# Reading a Helical Binder Against an ArsR-Family Transcriptional Regulator

The surface in question is mostly greasy. Along one helical stretch, the target offers Leu71, Trp74, Phe75, Val79, Val80 and Leu83, with charged Lys72, Glu76 and Lys84 among them. Nearby lie Leu10, Val48 and the start of the chain, where Lys2, Ile3, Ile5 and acidic Asp7 sit. The target is an ArsR family transcriptional regulator from an unclassified Candidatus Bathyarchaeota, a family of DNA-binding proteins.

Target sequence: MKITIDDEILAIYEDLPEVFKLGDVRERIKKKIPLPTLHVNLERMIKVGLISRIEIPNKKTRRYHRNFKNLKEWFEVCVVKPLKEKRKEETIKV

The binder is a small helical protein of 72 residues. Its helices 1, 3 and 4 supply the starting contacts, with helix 4 contributing the most.

Starting binder, the first current lead: MKTFLELFKEFLELLEKGAPEEDLKKVAKQIKDAEPTDEEREKAIEEIFKTTSKKMLIKFQQYFQDVLAKLA

Folding the sequences together gives this model.
């Protein structure tokens, strides 16, 4: 199944707070994206590893963690680096 | 022997053309087996990121992982 993510959302990825909400994304994109479409794009970003879902004890507001500084780091960590080794959530010091 | 960067570019070109999965699989195996130095890896990432759209990078990640899983 082919995953596509909206170019405008990808463009503002590095400007997102490290912990962010749906509204943070909506504030930064220039065009108006319907809420269901925005949810779909965030789910796709989770699938490719760009963000993670955070569970809040109060359970009122869904929050997300921006996993990388930018898409370049994501590409390096999620695409290039796994070719050498498969380690989950480990800090590699070299 | 093709460099790590050349192999990445080849995979992206095949993706853009809609090449058959078997062509992608061949190149993916070469990428997996390349074992680039840190310098080669950094240069390849920099060049690819300069010349490839963000959408295509997402597509690359998806197809590459799918094809690698099939190599096993």
């Amino acid at each position: 199944m082919k995953i596509t993510i909206d170019d405008e959302i990808l463009a503002i990825y590095e400007d997102l707070p490290e912990v962010f909400k749906l509204g943070d994304v909506r504030e930064r994109i220039k065009k108006k994206i319907p809420l269901p479409t925005l949810h779909v794009n965030l789910e796709r970003m989770i699938k490719v590893g760009l963000i993670s879902r955070i569970e809040i004890p109060n359970k009122k507001t869904r929050r997300y963690h921006r996993n990388f500084k930018n898409l370049k780091e994501w590409f390096e960590v999620c695409v290039v680096k796994p070719l050498k080794e498969k380690r989950k959530e480990e800090t590699i010091k070299v | 022997m093709k460099t790590f960067l050349e192999l990445f570019k080849e995979f992206l070109e095949l993706l853009e053309k809609g090449a058959p999965e078997e062509d992608l699989k061949k190149v993916a195996k070469q990428i997996k087996d390349a074992e680039p130095t840190d310098e080669e890896r950094e240069k390849a990432i920099e060049e690819i990121f300069k010349t490839t759209s963000k959408k295509m990078l997402i597509k690359f990640q998806q197809y590459f992982q799918d094809v690698l899983a099939k190599l096993a």

No experiment has checked any of what follows: the structures and the outcomes alike are computed. Each trial applies its edits together to the current lead, so an outcome belongs to the group.

## Trial 1: phenylalanine 8 to lysine, lysine 55 to arginine, leucine 57 to glutamine

In the binder, Phe8 on helix 1 rests against the target's Phe75 and Val80. On helix 4, Lys55 forms a salt bridge with the target's Asp7, and Leu57 touches its Phe75. If the current lead acquires all three edits, which direction would binding move?

Prediction: sharply downward, and the starting design remains the lead. The model finds no reliable placement, so new contacts cannot be read. A likely reason is that lysine and glutamine put polar groups where the target offers greasy Phe75; arginine at least keeps the positive charge facing Asp7.

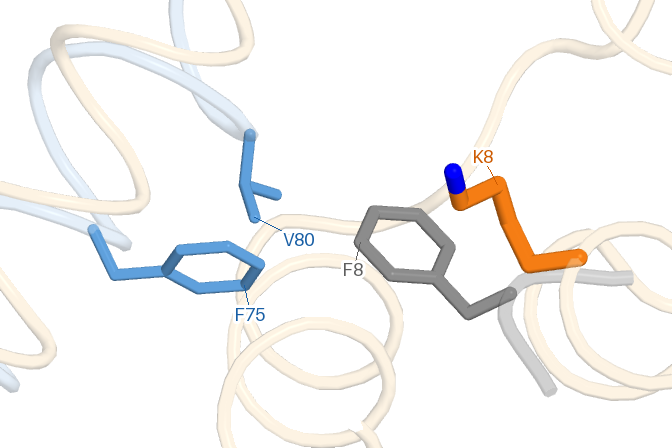
Phenylalanine 8 to lysine, laid onto the earlier design's pose, with the old side chain gray, the new one orange and the target's Phe75 and Val80 blue. These views use one predicted model apiece and draw its polar contacts as dashes; the discussion ignores those that don't recur across predictions.

## Trial 2: glutamate 46 to glutamine, lysine 59 to glutamine

Binder Glu46, on helix 3, forms a salt bridge with the target's Lys72. Lys59, on helix 4, has no steady partner. Do these edits strengthen or weaken the complex?

Prediction: neither; binding stays about level, and the lead is unchanged. Gln46 keeps only a faint contact with Lys72, while Gln59 now reaches the target's Lys2 and hydrogen-bonds to the backbone of Ile3. Perhaps the new polar contact offsets the lost charge pairing.

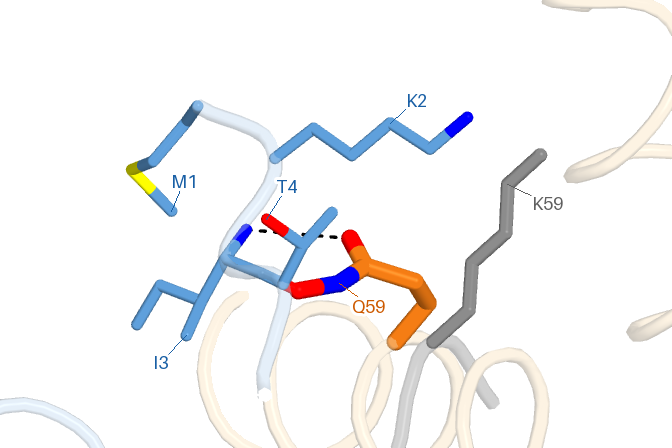
Lysine 59 to glutamine, beside the target's Met1, Lys2, Ile3 and Thr4.

## Trial 3: isoleucine 45 to threonine, lysine 54 to arginine, leucine 68 to isoleucine

Binder Ile45, on helix 3, touches the target's Lys72, Phe75, Glu76 and Val80. On helix 4, Lys54 lies against Leu10 and Leu71, and Leu68 just grazes Leu83. Is binding diminished in this variant?

Prediction: no, it is roughly undiminished, though not improved, so the lead stays. Thr45 keeps Lys72 and Glu76 but loses Phe75 and Val80. Arg54 adds a salt bridge with the target's Asp7 and touches Ala11 as well as its old neighbors. Ile68 has no steady contact. The new charge pairing may compensate for the thinner greasy contact.

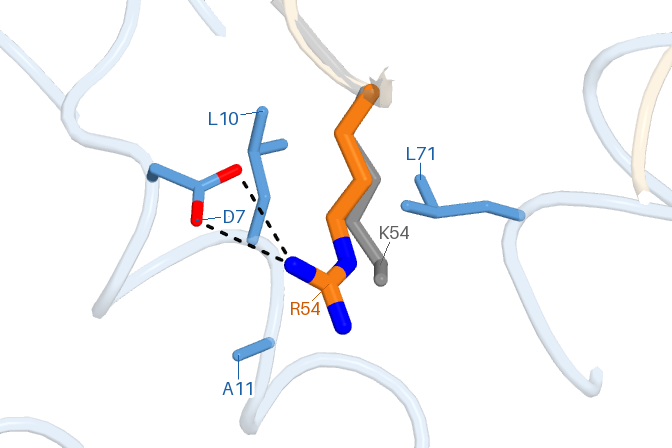
Lysine 54 to arginine, beside the target's Asp7, Leu10, Ala11 and Leu71.

## Trial 4: phenylalanine 49 to tryptophan, leucine 57 to isoleucine

Binder Phe49, on helix 3, rests on the target's Leu71 and Lys72. Leu57, on helix 4, touches Phe75. Suppose the lead takes on both edits: which way does binding go?

Prediction: downward, and the lead is kept. The modelled pose is too uncertain to show what either new residue touches. Tryptophan is bulkier than phenylalanine and may not fit the same space, but the two edits cannot be separated here.

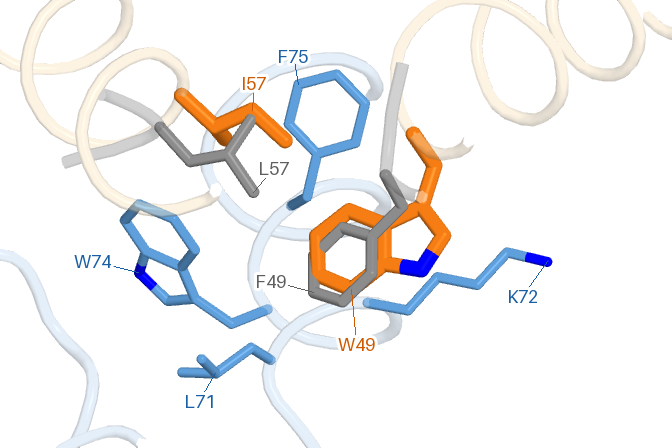
Phenylalanine 49 to tryptophan and leucine 57 to isoleucine, beside the target's Leu71, Lys72, Trp74 and Phe75.

## Trial 5: arginine 41 to alanine, isoleucine 58 to valine, phenylalanine 60 to tyrosine, phenylalanine 64 to tyrosine

Binder Arg41, on helix 3, lies along the target's Val80 and Lys84, despite sharing Lys84's positive charge. On helix 4, Ile58 meets Ile5, Val48 and Trp74; Phe60 meets Phe75 and Val79; Phe64 meets Leu83. Do the four edits strengthen or weaken the complex?

Prediction: they weaken it greatly, and the lead holds. No trustworthy pose emerges. One plausible cause is the pair of tyrosines, whose polar hydroxyls are poorly suited to such greasy neighbors.

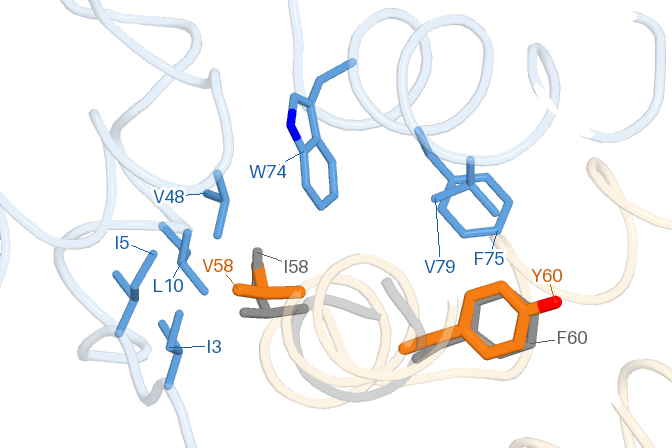
Isoleucine 58 to valine and phenylalanine 60 to tyrosine, beside target residues including Ile5, Val48, Trp74, Phe75 and Val79.

## Trial 6: lysine 55 to glutamate, glutamine 61 to aspartate

Both binder residues sit on helix 4. Lys55 pairs its positive charge with the target's Asp7, and Gln61 touches Trp74 and Val79. Is binding diminished once both become acidic?

Prediction: yes, severely, so the lead does not change. The model cannot settle on a pose. Glu55 would bring a negative charge toward negative Asp7, which probably swaps attraction for repulsion.

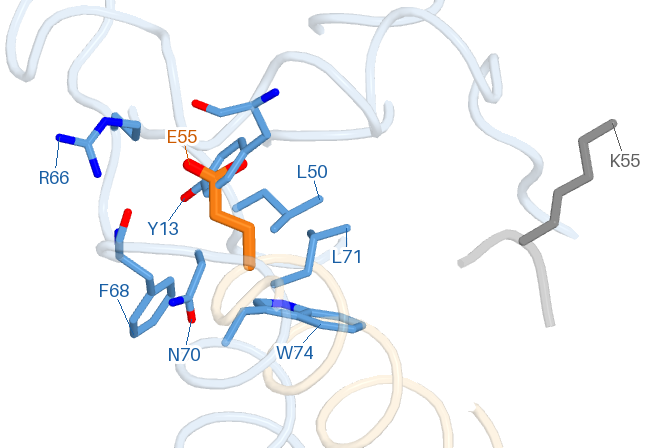
Lysine 55 to glutamate, laid onto the earlier design's pose, with target residues including Leu50, Arg66, Leu71 and Trp74.

## Trial 7: lysine 54 to proline, lysine 55 to serine

These neighbors lie near the start of the binder's helix 4. Lys54 touches the target's Leu10 and Leu71, and Lys55 holds its salt bridge with Asp7. If the lead loses both lysines this way, where does binding move?

Prediction: upward, and this variant becomes the current lead. Pro54 keeps both leucine contacts, and Ser55 hydrogen-bonds to Asp7. Elsewhere, Gln61 gains hydrogen bonds to the backbone of Val48 and Cys78, while Phe60 loses Phe75. Proline is rigid and often tolerated at the start of a helix, which may help here, though serine's share is unknown.

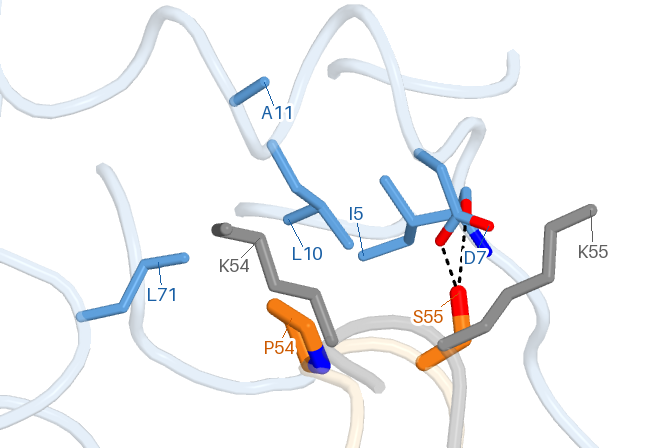
Lysine 54 to proline and lysine 55 to serine, beside the target's Ile5, Asp7, Leu10, Ala11 and Leu71.

## Trial 8: phenylalanine 4 to tyrosine, isoleucine 48 to leucine, glutamine 62 to arginine, tyrosine 63 to aspartate

In the new lead, binder Phe4 on helix 1 touches the target's Leu83, and Ile48 on helix 3 touches Phe75. On helix 4, Gln62 meets Ile3 and Tyr63 meets Lys2. Do these edits strengthen or weaken the complex?

Prediction: they weaken it, and the trial 7 design stays in front. Tyr4 makes only slight contact with Val80 and Leu83, Leu48 keeps Phe75, and Arg62 adds Val48. Asp63 loses Lys2, and Glu46's salt bridge with Lys72 disappears too. Aspartate is opposite in charge to Lys2 but much shorter than tyrosine, so it may simply fall short.

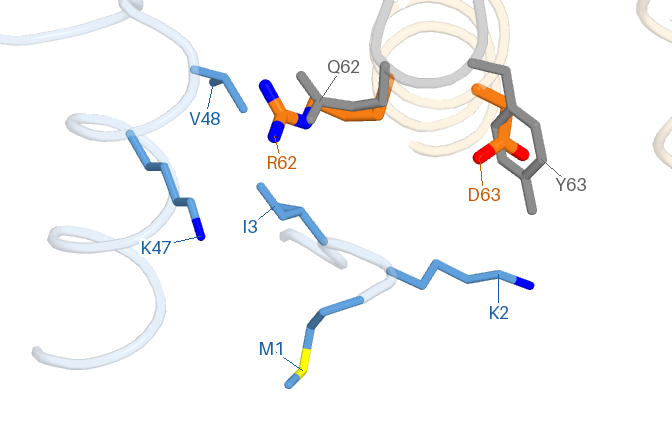
Glutamine 62 to arginine and tyrosine 63 to aspartate, beside the target's Met1, Lys2, Ile3, Lys47 and Val48.

## Trial 9: isoleucine 45 to serine, isoleucine 48 to tryptophan, isoleucine 58 to phenylalanine

Three binder isoleucines change. On helix 3, Ile45 spans the target's Lys72, Phe75, Glu76 and Val80, while Ile48 touches Phe75. On helix 4, Ile58 meets Ile5, Leu10 and Trp74. Is binding diminished in the triple variant?

Prediction: yes, by a large margin, and the lead survives. The model offers no dependable pose. Side-chain size is a likely issue: serine is much smaller than isoleucine, while tryptophan and phenylalanine are larger.

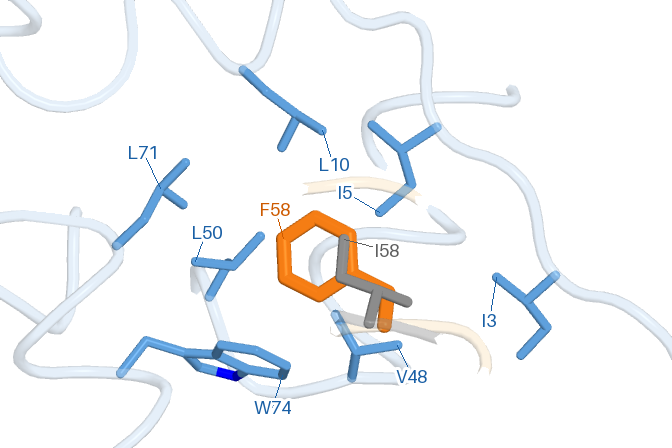
Isoleucine 58 to phenylalanine, beside target residues including Ile5, Leu10, Val48, Leu71 and Trp74.

## Trial 10: glutamate 35 to arginine, isoleucine 45 to threonine, glutamate 46 to asparagine, glutamine 61 to threonine

Binder Glu35, on helix 2, has no steady contact. On helix 3, Ile45 has the four contacts just described, and Glu46 pairs with the target's Lys72. On helix 4, Gln61 touches Val48 and Val79 and hydrogen-bonds to the backbone of Val48 and Cys78. With all four edits in the lead, which direction does binding take?

Prediction: downward, so the lead is retained. Arg35 still finds no partner. Thr45 keeps Lys72 and Phe75 only, Asn46 has a hydrogen bond in place of the salt bridge, and Thr61 touches Trp74 and Val79 without the backbone bonds. The loss of a full charge pair at Lys72 may contribute.

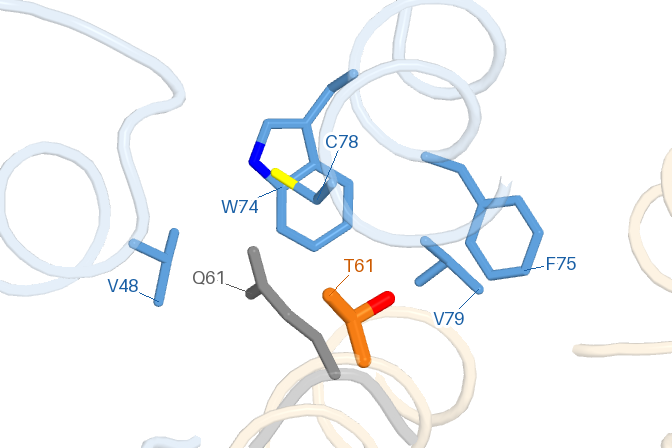
Glutamine 61 to threonine, beside the target's Val48, Trp74, Phe75, Cys78 and Val79.

## Trial 11: phenylalanine 49 to glutamate, serine 55 to lysine

Binder Phe49, on helix 3, now covers the target's Leu71, Lys72 and Phe75. Ser55, on helix 4, hydrogen-bonds to Asp7. Do the edits, which place a charge at each position, strengthen or weaken the complex?

Prediction: they weaken it, and the lead stands. Lys55 does regain a salt bridge with Asp7, but Glu49 touches only Lys72. Charged glutamate is a poor match for Leu71 and Phe75, which probably matters more than its nearness to a lysine.

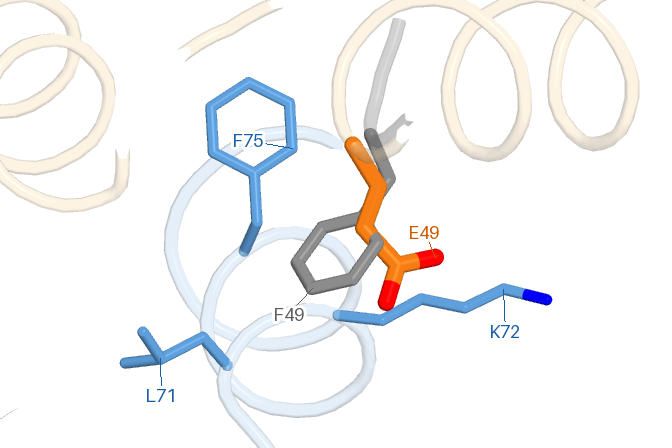
Phenylalanine 49 to glutamate, beside the target's Leu71, Lys72 and Phe75.

## Trial 12: glutamate 35 to arginine, leucine 57 to isoleucine, lysine 59 to isoleucine, glutamine 61 to threonine

Binder Glu35 and Lys59 have no steady contacts in the lead. Leu57 touches the target's Trp74 and Phe75, and Gln61 has its contacts with Val48, Cys78 and Val79. Is binding diminished with these four edits?

Prediction: no, it is enhanced, and this variant takes over as the lead. The whole pose shifts. Arg35 lies against the target's Arg87 despite their like charges, Ile57 keeps Phe75, Ile59 grazes Ile3 and Thr4, and Thr61 touches Trp74 and Val79. Binder Lys32 also reaches Leu83, while Ile45 loses Glu76 and Val80. With gains and losses mixed, the contacts do not single out a cause.

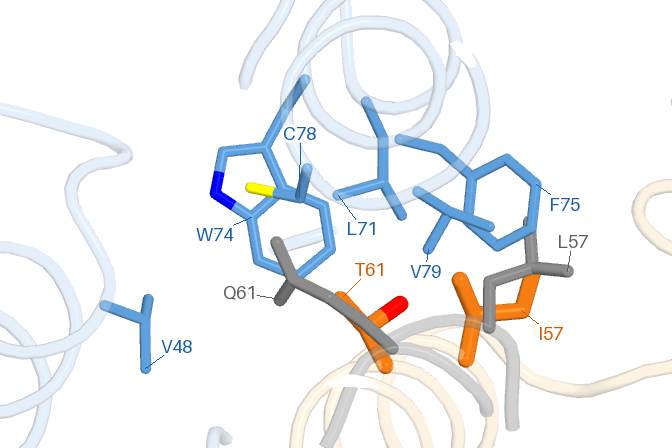
Glutamine 61 to threonine and leucine 57 to isoleucine, beside target residues including Val48, Trp74, Phe75 and Val79.

## Trial 13: alanine 34 to valine, arginine 35 to leucine, aspartate 38 to glutamate

Binder Ala34, on helix 2, has slight contact with the target's Arg87, which neighboring Arg35 also touches. Asp38, in the following loop, touches nothing steadily. If the lead acquires these edits, where would binding go?

Prediction: upward again, and the lead passes to this variant. Leu35 now rests on the target's Val80 and Leu83, while Val34 and Glu38 lack steady contacts. Binder Pro36 gains Leu83 and Lys84; Phe4 gains Phe75 as Phe8 loses it. Leucine likely suits this greasy patch, and it removes the like charge near Arg87.

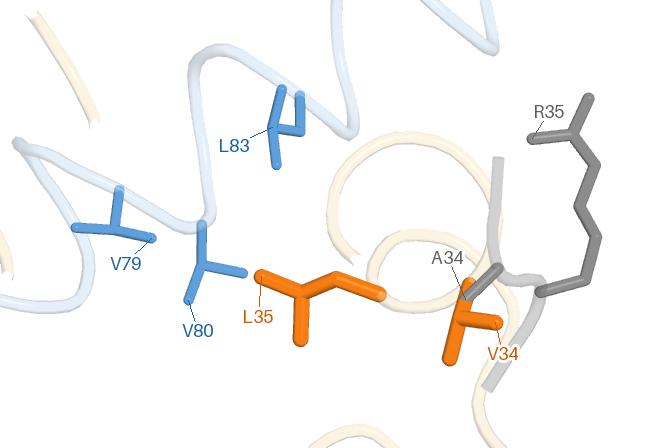
Arginine 35 to leucine and alanine 34 to valine, with the old binder laid onto the new pose, beside the target's Val79, Val80 and Leu83.

## Trial 14: isoleucine 45 to threonine, phenylalanine 49 to methionine

Both binder residues are on helix 3. Ile45 now touches only the target's Phe75, and Phe49 covers Leu71, Lys72 and Phe75. Do the edits strengthen or weaken the complex?

Prediction: they weaken it, and the trial 13 design remains the lead. Yet Thr45 touches Lys72 and Phe75, and Met49 keeps all of its predecessor's contacts. The clearer loss is elsewhere: Leu35 no longer touches Val80 or Leu83. Methionine's lack of an aromatic ring may also count, but the contacts do not prove it.

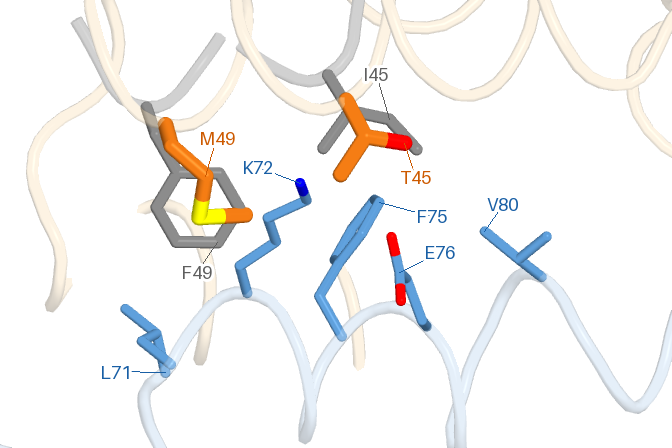
Isoleucine 45 to threonine and phenylalanine 49 to methionine, beside the target's Leu71, Lys72, Phe75, Glu76 and Val80.

## Trial 15: proline 54 to methionine, isoleucine 57 to tyrosine

On the binder's helix 4, Pro54 touches the target's Leu10 and Leu71, and Ile57 touches Phe75. Is binding diminished when both are replaced?

Prediction: yes, heavily, and the lead is untouched. No pose can be relied on. Tyrosine is larger and more polar than isoleucine, so it may be hard to accommodate beside Phe75; the effect of losing proline cannot be told apart.

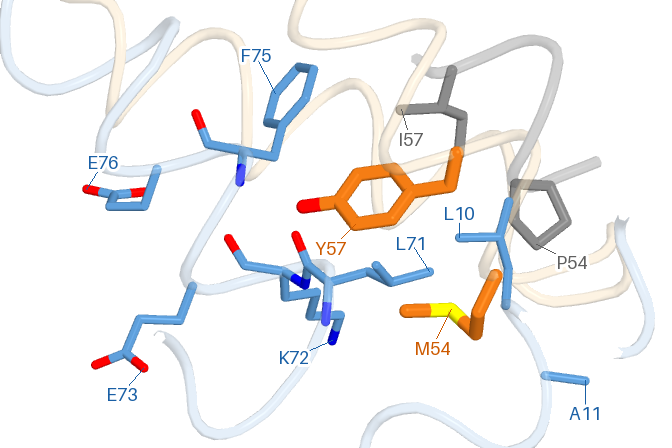
Proline 54 to methionine and isoleucine 57 to tyrosine, laid onto the earlier design's pose, beside target residues including Leu10, Leu71 and Phe75.

## Trial 16: isoleucine 45 to leucine, glutamate 46 to arginine, proline 54 to arginine, aspartate 66 to glutamate

Binder Ile45 touches the target's Phe75, and Glu46 forms its salt bridge with Lys72. On helix 4, Pro54 meets Leu10 and Leu71, and Asp66 pairs with Lys2. With these edits in the lead, which way does binding shift?

Prediction: far downward, leaving the lead as it was. The modelled pose is again unreliable. Arg46 would set positive charge against positive Lys72, a probable source of repulsion.

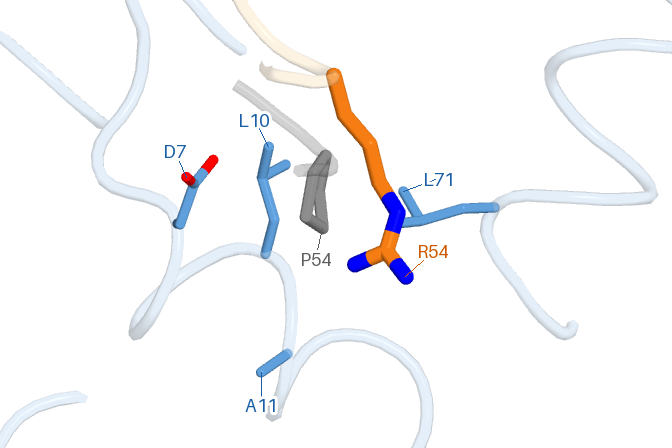
Proline 54 to arginine, beside the target's Asp7, Leu10, Ala11 and Leu71.

## Trial 17: arginine 41 to tyrosine, phenylalanine 49 to methionine, tyrosine 63 to glutamate

Binder Arg41, on helix 3, touches the target's Val80 near like-charged Lys84. Phe49 covers Leu71, Lys72 and Phe75, and Tyr63, on helix 4, touches Lys2. Do these edits strengthen or weaken the complex?

Prediction: they weaken it, and the lead is not replaced. Tyr41 touches Val80 and Lys84 and hydrogen-bonds to Arg87, and Glu63 still meets Lys2. Met49, however, loses Leu71, and Leu35 loses Val80. Thinner greasy contact may outweigh the new hydrogen bond.

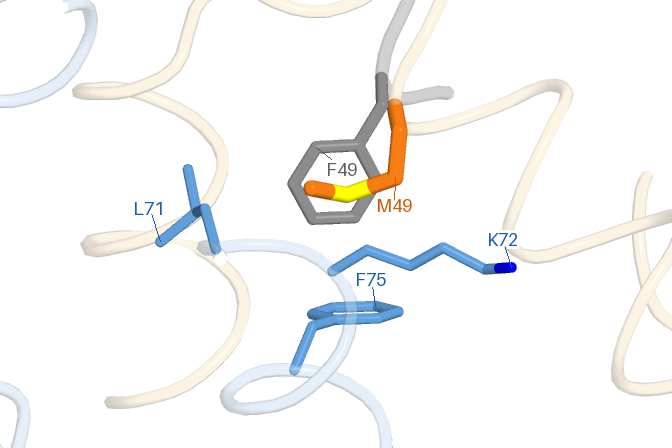
Phenylalanine 49 to methionine, beside the target's Leu71, Lys72 and Phe75.

## The overall best

The best design is the one from trial 13, predicted to bind far better than the start. It combines the edits of trials 7, 12 and 13, and its modelled interface is confident.

Final binder: MKTFLELFKEFLELLEKGAPEEDLKKVAKQIKDVLPTEEEREKAIEEIFKTTSPSMIIIFTQYFQDVLAKLA

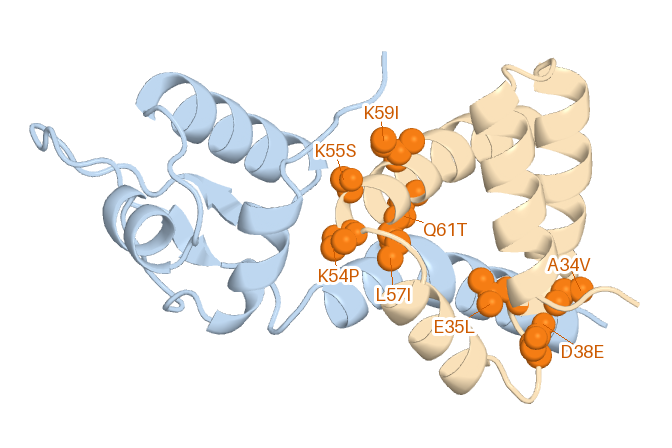
The whole final complex, with the target pale blue, the binder pale orange and the side chains that differ from the start shown as orange spheres.

## What this target wants from a binder

The predictions favor a greasy core with a few well-placed polar contacts at its edges. On helix 3, phenylalanine at 49 serves the target's Leu71, Lys72 and Phe75; tryptophan, glutamate and methionine there all appear in weakened variants, always alongside other edits. Isoleucine at 45 also looks worth keeping, though threonine was tolerated once.

On helix 4, the model favors proline at 54 against Leu10 and Leu71, and isoleucine at 57 and 58 near Phe75 and Trp74. Phenylalanine at 60 and 64 fits the same greasy stretch. Threonine at 61 appears in both a weaker and a stronger variant, so its value depends on its company. On helix 2, leucine at 35 suits Val80 and Leu83.

Charge matters at the rim. Glutamate at 46 answers Lys72, and aspartate at 66 answers Lys2. Beside Asp7, serine at 55 belongs to the best design, and a salt bridge from lysine did not rescue trial 11. What to avoid, on these predictions, is acid facing Asp7, positive charge facing Lys72, and polar or poorly sized side chains against the greasy core. Because every trial combined edits, these are leanings to test one position at a time.